# Designing a minibinder against endoribonuclease YbeY, edit by edit

The target is YbeY from the Terrabacteria group: MTPAPPEPSEPGSRPRAPRPARSTRRPRTQVHVQVDDPYVAEVDARSLKEVVVATLLAEGRPGVEVTVVITGDEAVAGLNARFCGVDGPTDVLSFPAQEPAGGFVAAPGAASYLGDIVIALPYTRRQAAELGRSLADELRLLAVHGALHLLGYDHAQPDDEAAMWARQDAVLGRRANSKWQIANSK

The starting binder has 70 residues: MKTIREKAEETMKAINAYYDEKFREIEAKADEMSEEEVRRAKNALASQYLRELRLFIADVKEMRREEARQ

The predicted pose of the binder on its target:
């Protein structure tokens, strides 16, 4: 008593319905960029998506899902206080999603959720101006940095810091420099 | 009868209170967890919070679109 309902079969007027071909796609890298309404005109969401995708692929992690949130200083400060125990805004926060315990099995073709990258746009705008950099360049740098953090790199480890600098440079097509260290230091 | 703004404010307050409570629950159990486990739990909670905020914002936008059609 285990009926296996067949898919509606085409042909074979009679005897054997062929099995329908299973349409499967490899899990795609999915990067979502959400920009709060006040900042939409200042953000090239496609450019941010592209550098995060490039980072994930260069790190051998296709088929994952990431959200980049571009928001205001107060929202970032609230997250920082609520979940990190630190007062005040910062330029970027990363929140890795916890892997499911107990061998959770994703549906075929579903991407694994890696986590969120949250960027404070007004803070970043001020920082870019102080460094003589465009806002677009600074946002791309922070998005790449946040993606590396989601992948497990950590500033507190010297080997990870050097590796993060090298990876950022490779993806952005330029040398990362001490200005990045200043952007992260507080 | 509550306005959309008043409903949204009440819902946001409830969301924040729920996640503040869940954060405190993680901290209350921290002595039974490794530092990595605590960090992962807090990060996962933040990720869930951000997803709930996205759904909430979408709901408010839909309610306002419905009001505007009337």

The site on YbeY includes a helical patch (Leu79, Arg82, Phe83) and neighboring strands carrying Gln34, Thr67, Phe95, Pro96 and Asp116. The binder's first helix meets target Arg82, while its second lies across the hydrophobic residues and reaches target Asp116. All structures and outcomes here are computed predictions, untested by experiment.

## Aspartate 20 to glutamate, alanine 44 to histidine, arginine 54 to histidine

This variant is computed to be strongly unfavorable against the start. Originally, binder Asp20 and Arg54 form salt bridges with target Arg82 and Asp116, and binder Ala44 touches target Gln98. The variant cannot be placed reliably. A short, mostly neutral histidine probably replaces arginine poorly, though any of the edits could contribute.

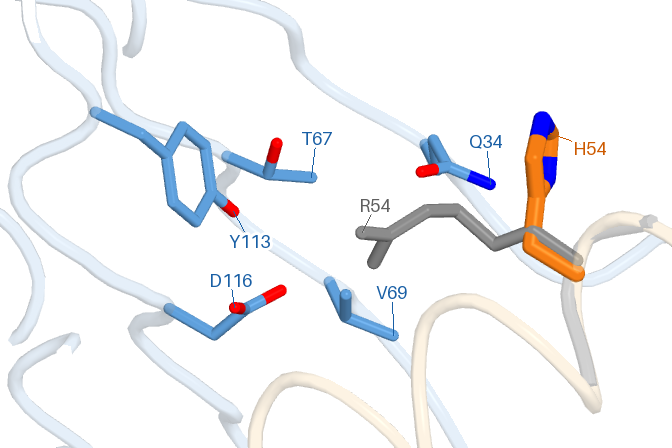
Arginine 54 (gray) to histidine (orange), overlaid on the earlier pose, with target Gln34, Thr67 and Asp116 in blue. The close-ups each come from a single predicted structure, whose polar contacts are dashed; only those that persist from model to model count as bonds in the text.

## Arginine 39 to glutamine, alanine 46 to glutamine

The pair is computed to be strongly favorable and becomes the working design. On the second helix, Gln46 rests against target Phe83 and Phe95 as alanine did, and position 39 has no lasting contact before or after. The binder shifts, bringing its Leu53 to target Val69 and its Ile57 to target Gln34, while its Phe23 leaves target Phe83. The new seating may explain the gain, but neither edit is isolated.

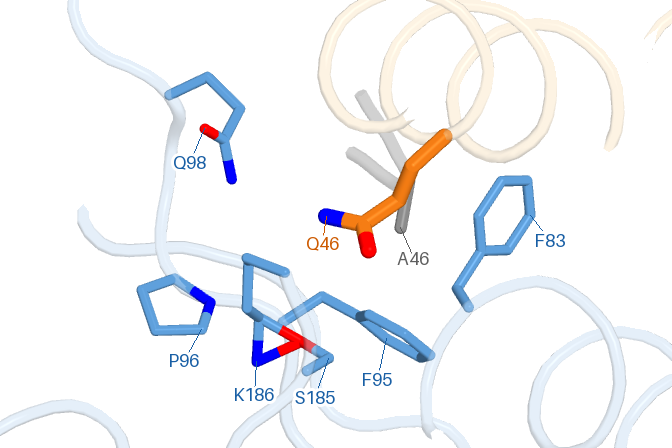
Alanine 46 to glutamine, with target Phe83, Phe95 and Pro96.

## Phenylalanine 23 to leucine, glutamine 46 to alanine

Computed to be favorable, both edits carry forward. Binder Leu23 reaches target Arg82 and Phe83, where phenylalanine reached only Arg82, and Ala46 keeps both aromatic contacts. The pose moves again, giving up the Leu53 and Ile57 contacts. In exchange, binder Gln39 hydrogen-bonds to the target Phe83 backbone, and binder Asn43 meets target Phe95 and Pro96. Smaller side chains may let the helices settle around Phe83.

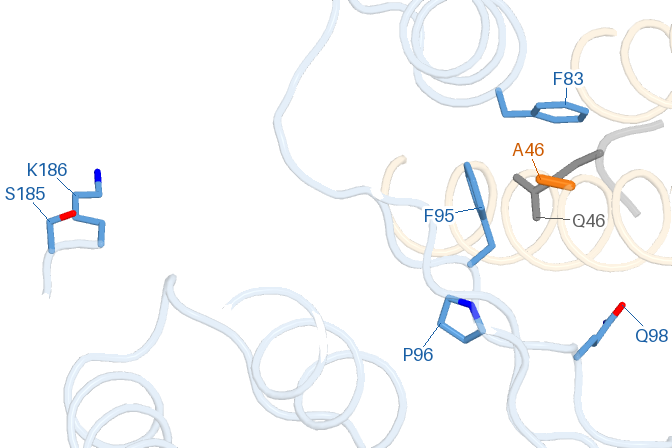
Glutamine 46 to alanine, with target Phe83, Phe95 and Pro96.

## Leucine 23 to phenylalanine, lysine 42 to arginine, tyrosine 49 to asparagine

These edits are computed to be strongly unfavorable. Binder Arg42 trades lysine's glancing contact with target Phe83 for one with Cys84. Binder Asn49 still touches target Leu79 and hydrogen-bonds to Arg82, but in the shifted pose positions 23, 39 and 49 all lose target Phe83. Uncovering that hydrophobic residue is a likely cost.

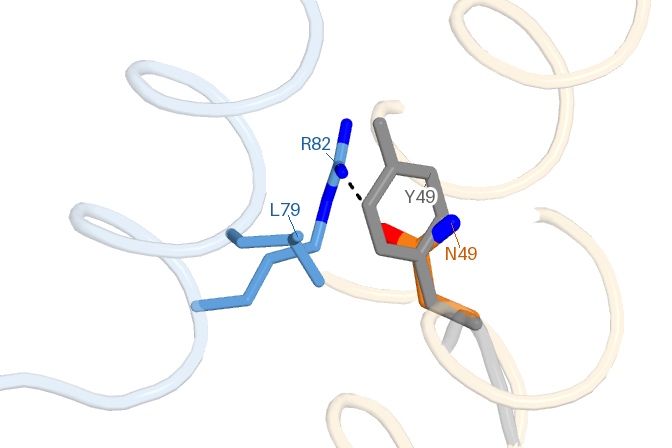
Tyrosine 49 to asparagine near target Leu79 and Arg82, with the old binder overlaid on the new pose.

## Glutamine 39 to methionine, alanine 46 to leucine

The result is computed to be strongly unfavorable, with no dependable pose. Methionine cannot donate glutamine's hydrogen bond to the target Phe83 backbone, and branched leucine may fit badly where alanine meets target Phe83 and Phe95.

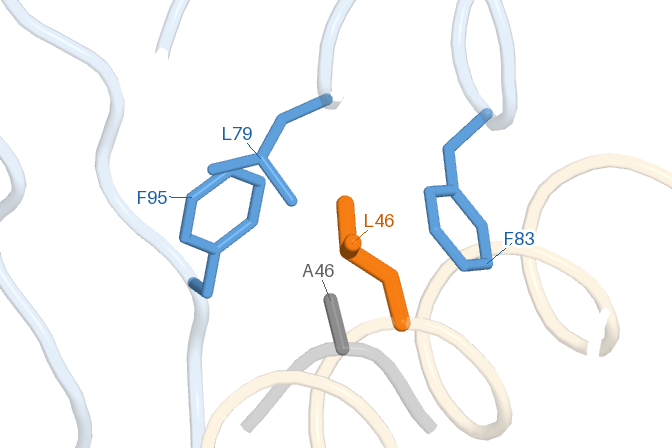
Alanine 46 to leucine, with target Leu79, Phe83 and Phe95.

## Asparagine 16 to glutamine, leucine 23 to isoleucine

This variant is computed to be about neutral, so the working design stays. Binder Ile23 preserves leucine's contacts with target Arg82 and Phe83. Binder Gln16 only grazes Arg82, where asparagine made hydrogen bonds, and binder Tyr49 also loses its bond to it. Those bonds appear dispensable here.

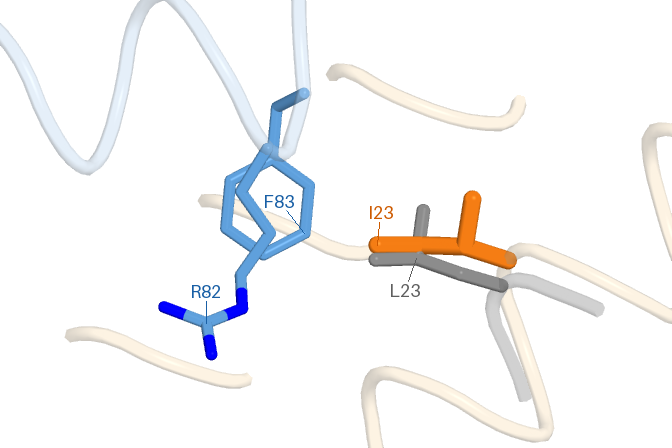
Leucine 23 to isoleucine, with target Arg82 and Phe83.

## Glutamine 39 to methionine, lysine 42 to tyrosine

Together these are computed to be strongly unfavorable. Binder Met39 loses the hydrogen bond to target Phe83 and finds no stable partner, while Tyr42, like lysine, only brushes Phe83. Binder Asn43 also slips off target Phe95. These modest changes do not fully explain so large a drop.

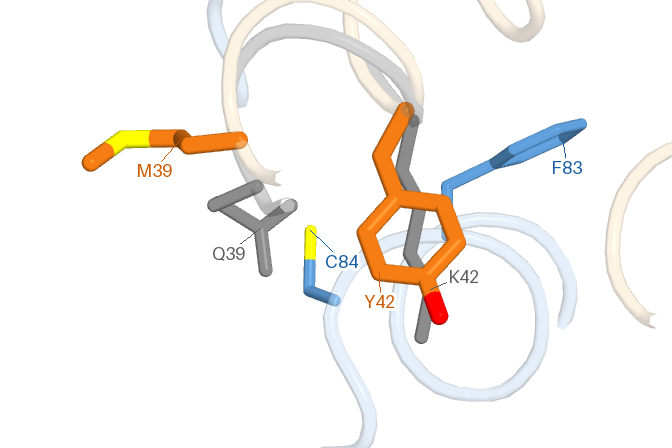
Glutamine 39 to methionine and lysine 42 to tyrosine, with target Phe83 and Cys84.

## Leucine 50 to tryptophan, arginine 54 to leucine

This combination is computed to be strongly unfavorable and leaves the pose uncertain. In the working design, Leu50 sits against target Leu79, Phe95 and Asp116, while Arg54 pairs with Asp116 and hydrogen-bonds to target Tyr113. Tryptophan may overfill the first spot, and leucine can make neither polar interaction at the second.

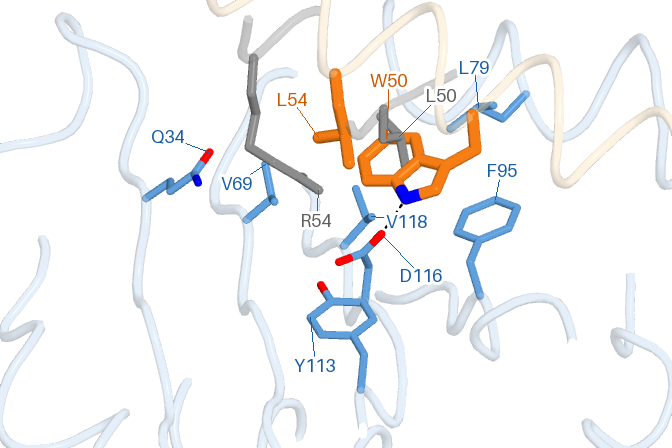
Leucine 50 to tryptophan and arginine 54 to leucine, with target Leu79, Phe95, Tyr113 and Asp116.

## Leucine 23 to glutamine, alanine 44 to proline

The variant is computed to be unfavorable. Binder Gln23 keeps leucine's contacts and adds a hydrogen bond to the target Arg82 backbone. Binder Pro44 touches target Ala97 and Glu99 as well as alanine's partner, Gln98. The added contacts do not explain the loss; proline may strain the second helix, or glutamine may suit target Phe83 less well.

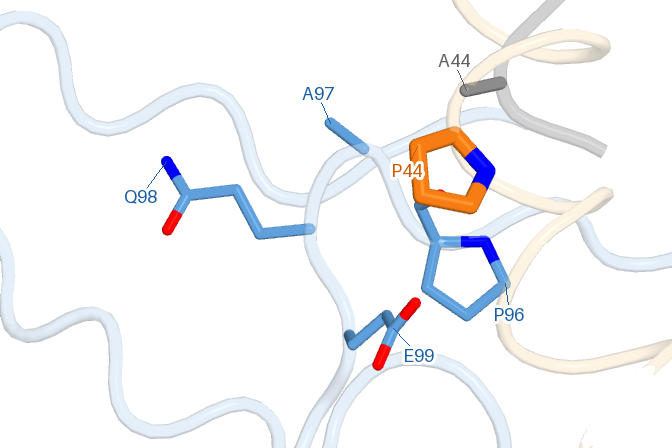
Alanine 44 to proline, with target Ala97, Gln98 and Glu99.

## Asparagine 43 to lysine, leucine 45 to phenylalanine, arginine 54 to phenylalanine

This set is computed to be unfavorable. The pose shifts, with binder Lys43 still on target Phe95 and Pro96, but Phe45 scarcely reaching leucine's partner, target Phe83. Binder Phe54 lies against target Gln34, Thr67 and Val69 without arginine's bonds to Asp116 and Tyr113. Nonpolar contact seems a poor substitute there, although the other edits may share the cost.

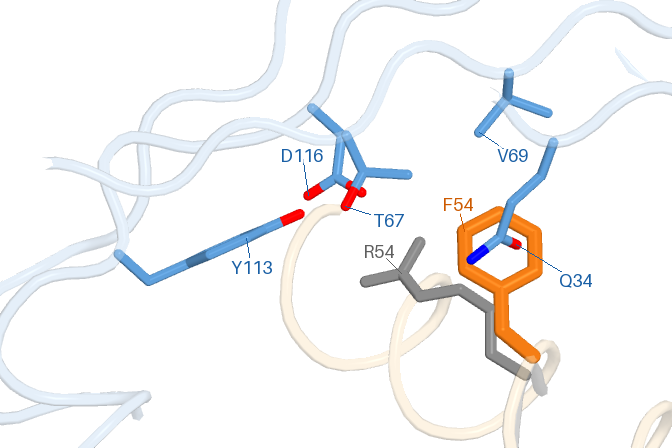
Arginine 54 to phenylalanine, with target Gln34, Thr67, Val69, Tyr113 and Asp116.

## Aspartate 20 to glutamate, asparagine 43 to histidine, glutamine 48 to arginine

The edits are computed to make little difference and are not kept. Binder Glu20 retains the salt bridge to target Arg82, His43 still meets target Phe95 and Pro96, and position 48 remains without a steady partner. Binder Gln39 loses its hydrogen bond, suggesting that this bond is not essential.

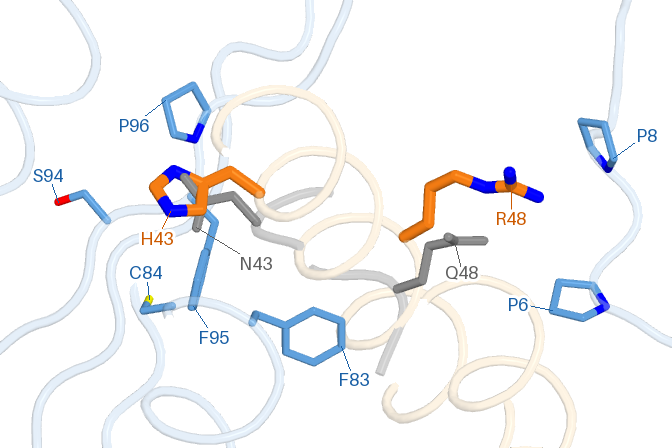
Asparagine 43 to histidine and glutamine 48 to arginine, with target Phe83, Phe95 and Pro96.

## Lysine 42 to glycine, leucine 50 to histidine

Here the change is computed to be strongly unfavorable, and no reliable placement emerges. Histidine puts a polar ring where leucine met target Leu79 and Phe95. Binder Lys42 had little contact to lose, but glycine may loosen its helix.

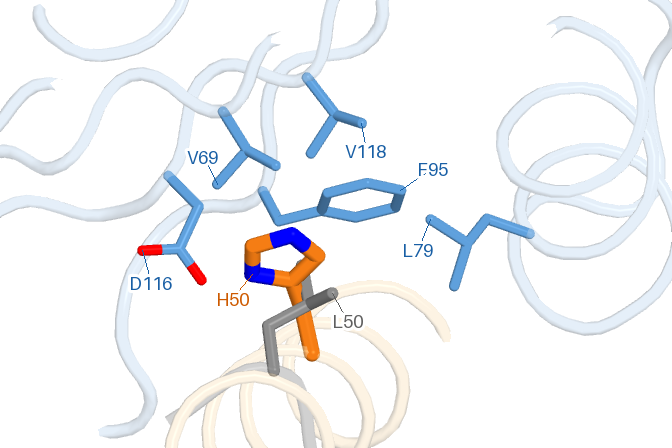
Leucine 50 to histidine, with target Leu79, Phe95 and Asp116.

## Asparagine 16 to aspartate, alanine 46 to glycine, leucine 50 to glycine

The three are computed to be strongly unfavorable, again without a trustworthy pose. Aspartate should suit asparagine's partner, target Arg82, so suspicion falls on the glycines. They remove the side chains facing target Leu79, Phe83 and Phe95 and probably destabilize the helix.

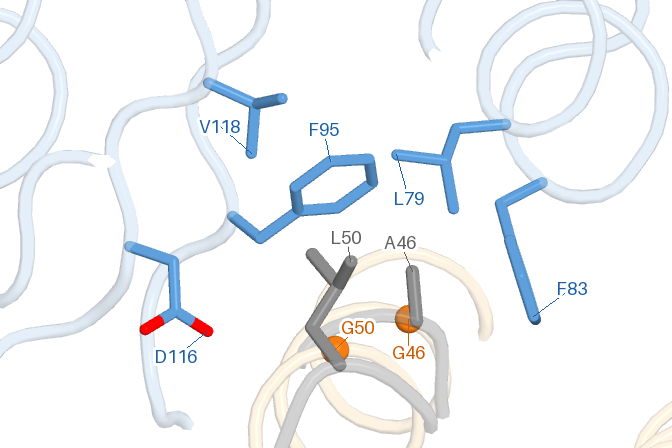
Leucine 50 and alanine 46 to glycine, with target Leu79, Phe83 and Phe95.

## Asparagine 16 to aspartate, tyrosine 19 to valine, glutamate 36 to glycine

This variant is computed to be favorable and becomes the working design. Binder Asp16 turns a neutral hydrogen bond with target Arg82 into a salt bridge. Binder Val19 meets target Arg82 and Phe83, where tyrosine had no lasting contact, and position 36 stays off the interface. Binder Leu23 loses its contact with Arg82, and Tyr49 its hydrogen bond. The added charge pairing and nonpolar contact plausibly outweigh this, though their shares cannot be separated.

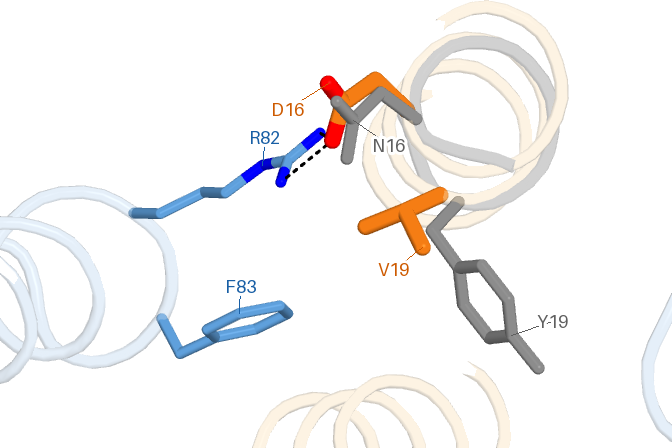
Asparagine 16 to aspartate and tyrosine 19 to valine near target Arg82 and Phe83, with the old binder overlaid on the new pose.

## Leucine 23 to tryptophan, alanine 46 to tryptophan

The double edit is computed to be strongly unfavorable, with no well-defined pose. Binder Leu23 and Ala46 both touch target Phe83, so two bulky indole rings probably crowd it.

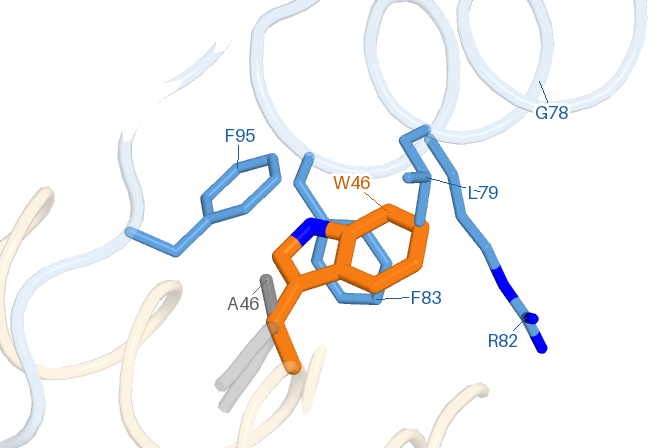
Alanine 46 to tryptophan, overlaid on the earlier pose, with target Leu79, Phe83 and Phe95.

## The final design and what YbeY wants

The best design, computed to be far more favorable than the start, carries Asp16, Val19, Leu23, Gly36 and Gln39: MKTIREKAEETMKAIDAYVDEKLREIEAKADEMSEGEVQRAKNALASQYLRELRLFIADVKEMRREEARQ

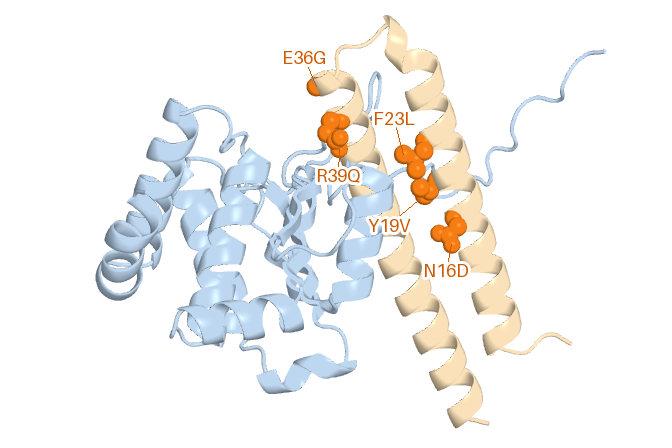
The final complex, with the target pale blue, the binder pale orange and side chains that differ from the start as orange spheres.

The predictions favor a hydrophobic center flanked by complementary charges. Binder Val19, Leu23, Leu45, Ala46 and Tyr49 surround target Phe83, and binder Leu50 covers target Leu79 and Phe95. On one side, acidic residues at binder positions 16 and 20 pair with target Arg82. On the other, binder Ser47 and Arg54 bond to target Asp116. Glutamine is favored at binder position 39, while isoleucine at 23, glutamate at 20 and histidine at 43 appear tolerated.

Because the edits come in groups, the cautions are inferences. The predictions disfavor replacing binder Leu50 or Arg54, methionine at 39, asparagine at 49, and proline or glycine along the contacting stretch of the second helix. At position 46 they accept alanine or glutamine, while variants with leucine, tryptophan or glycine fare badly.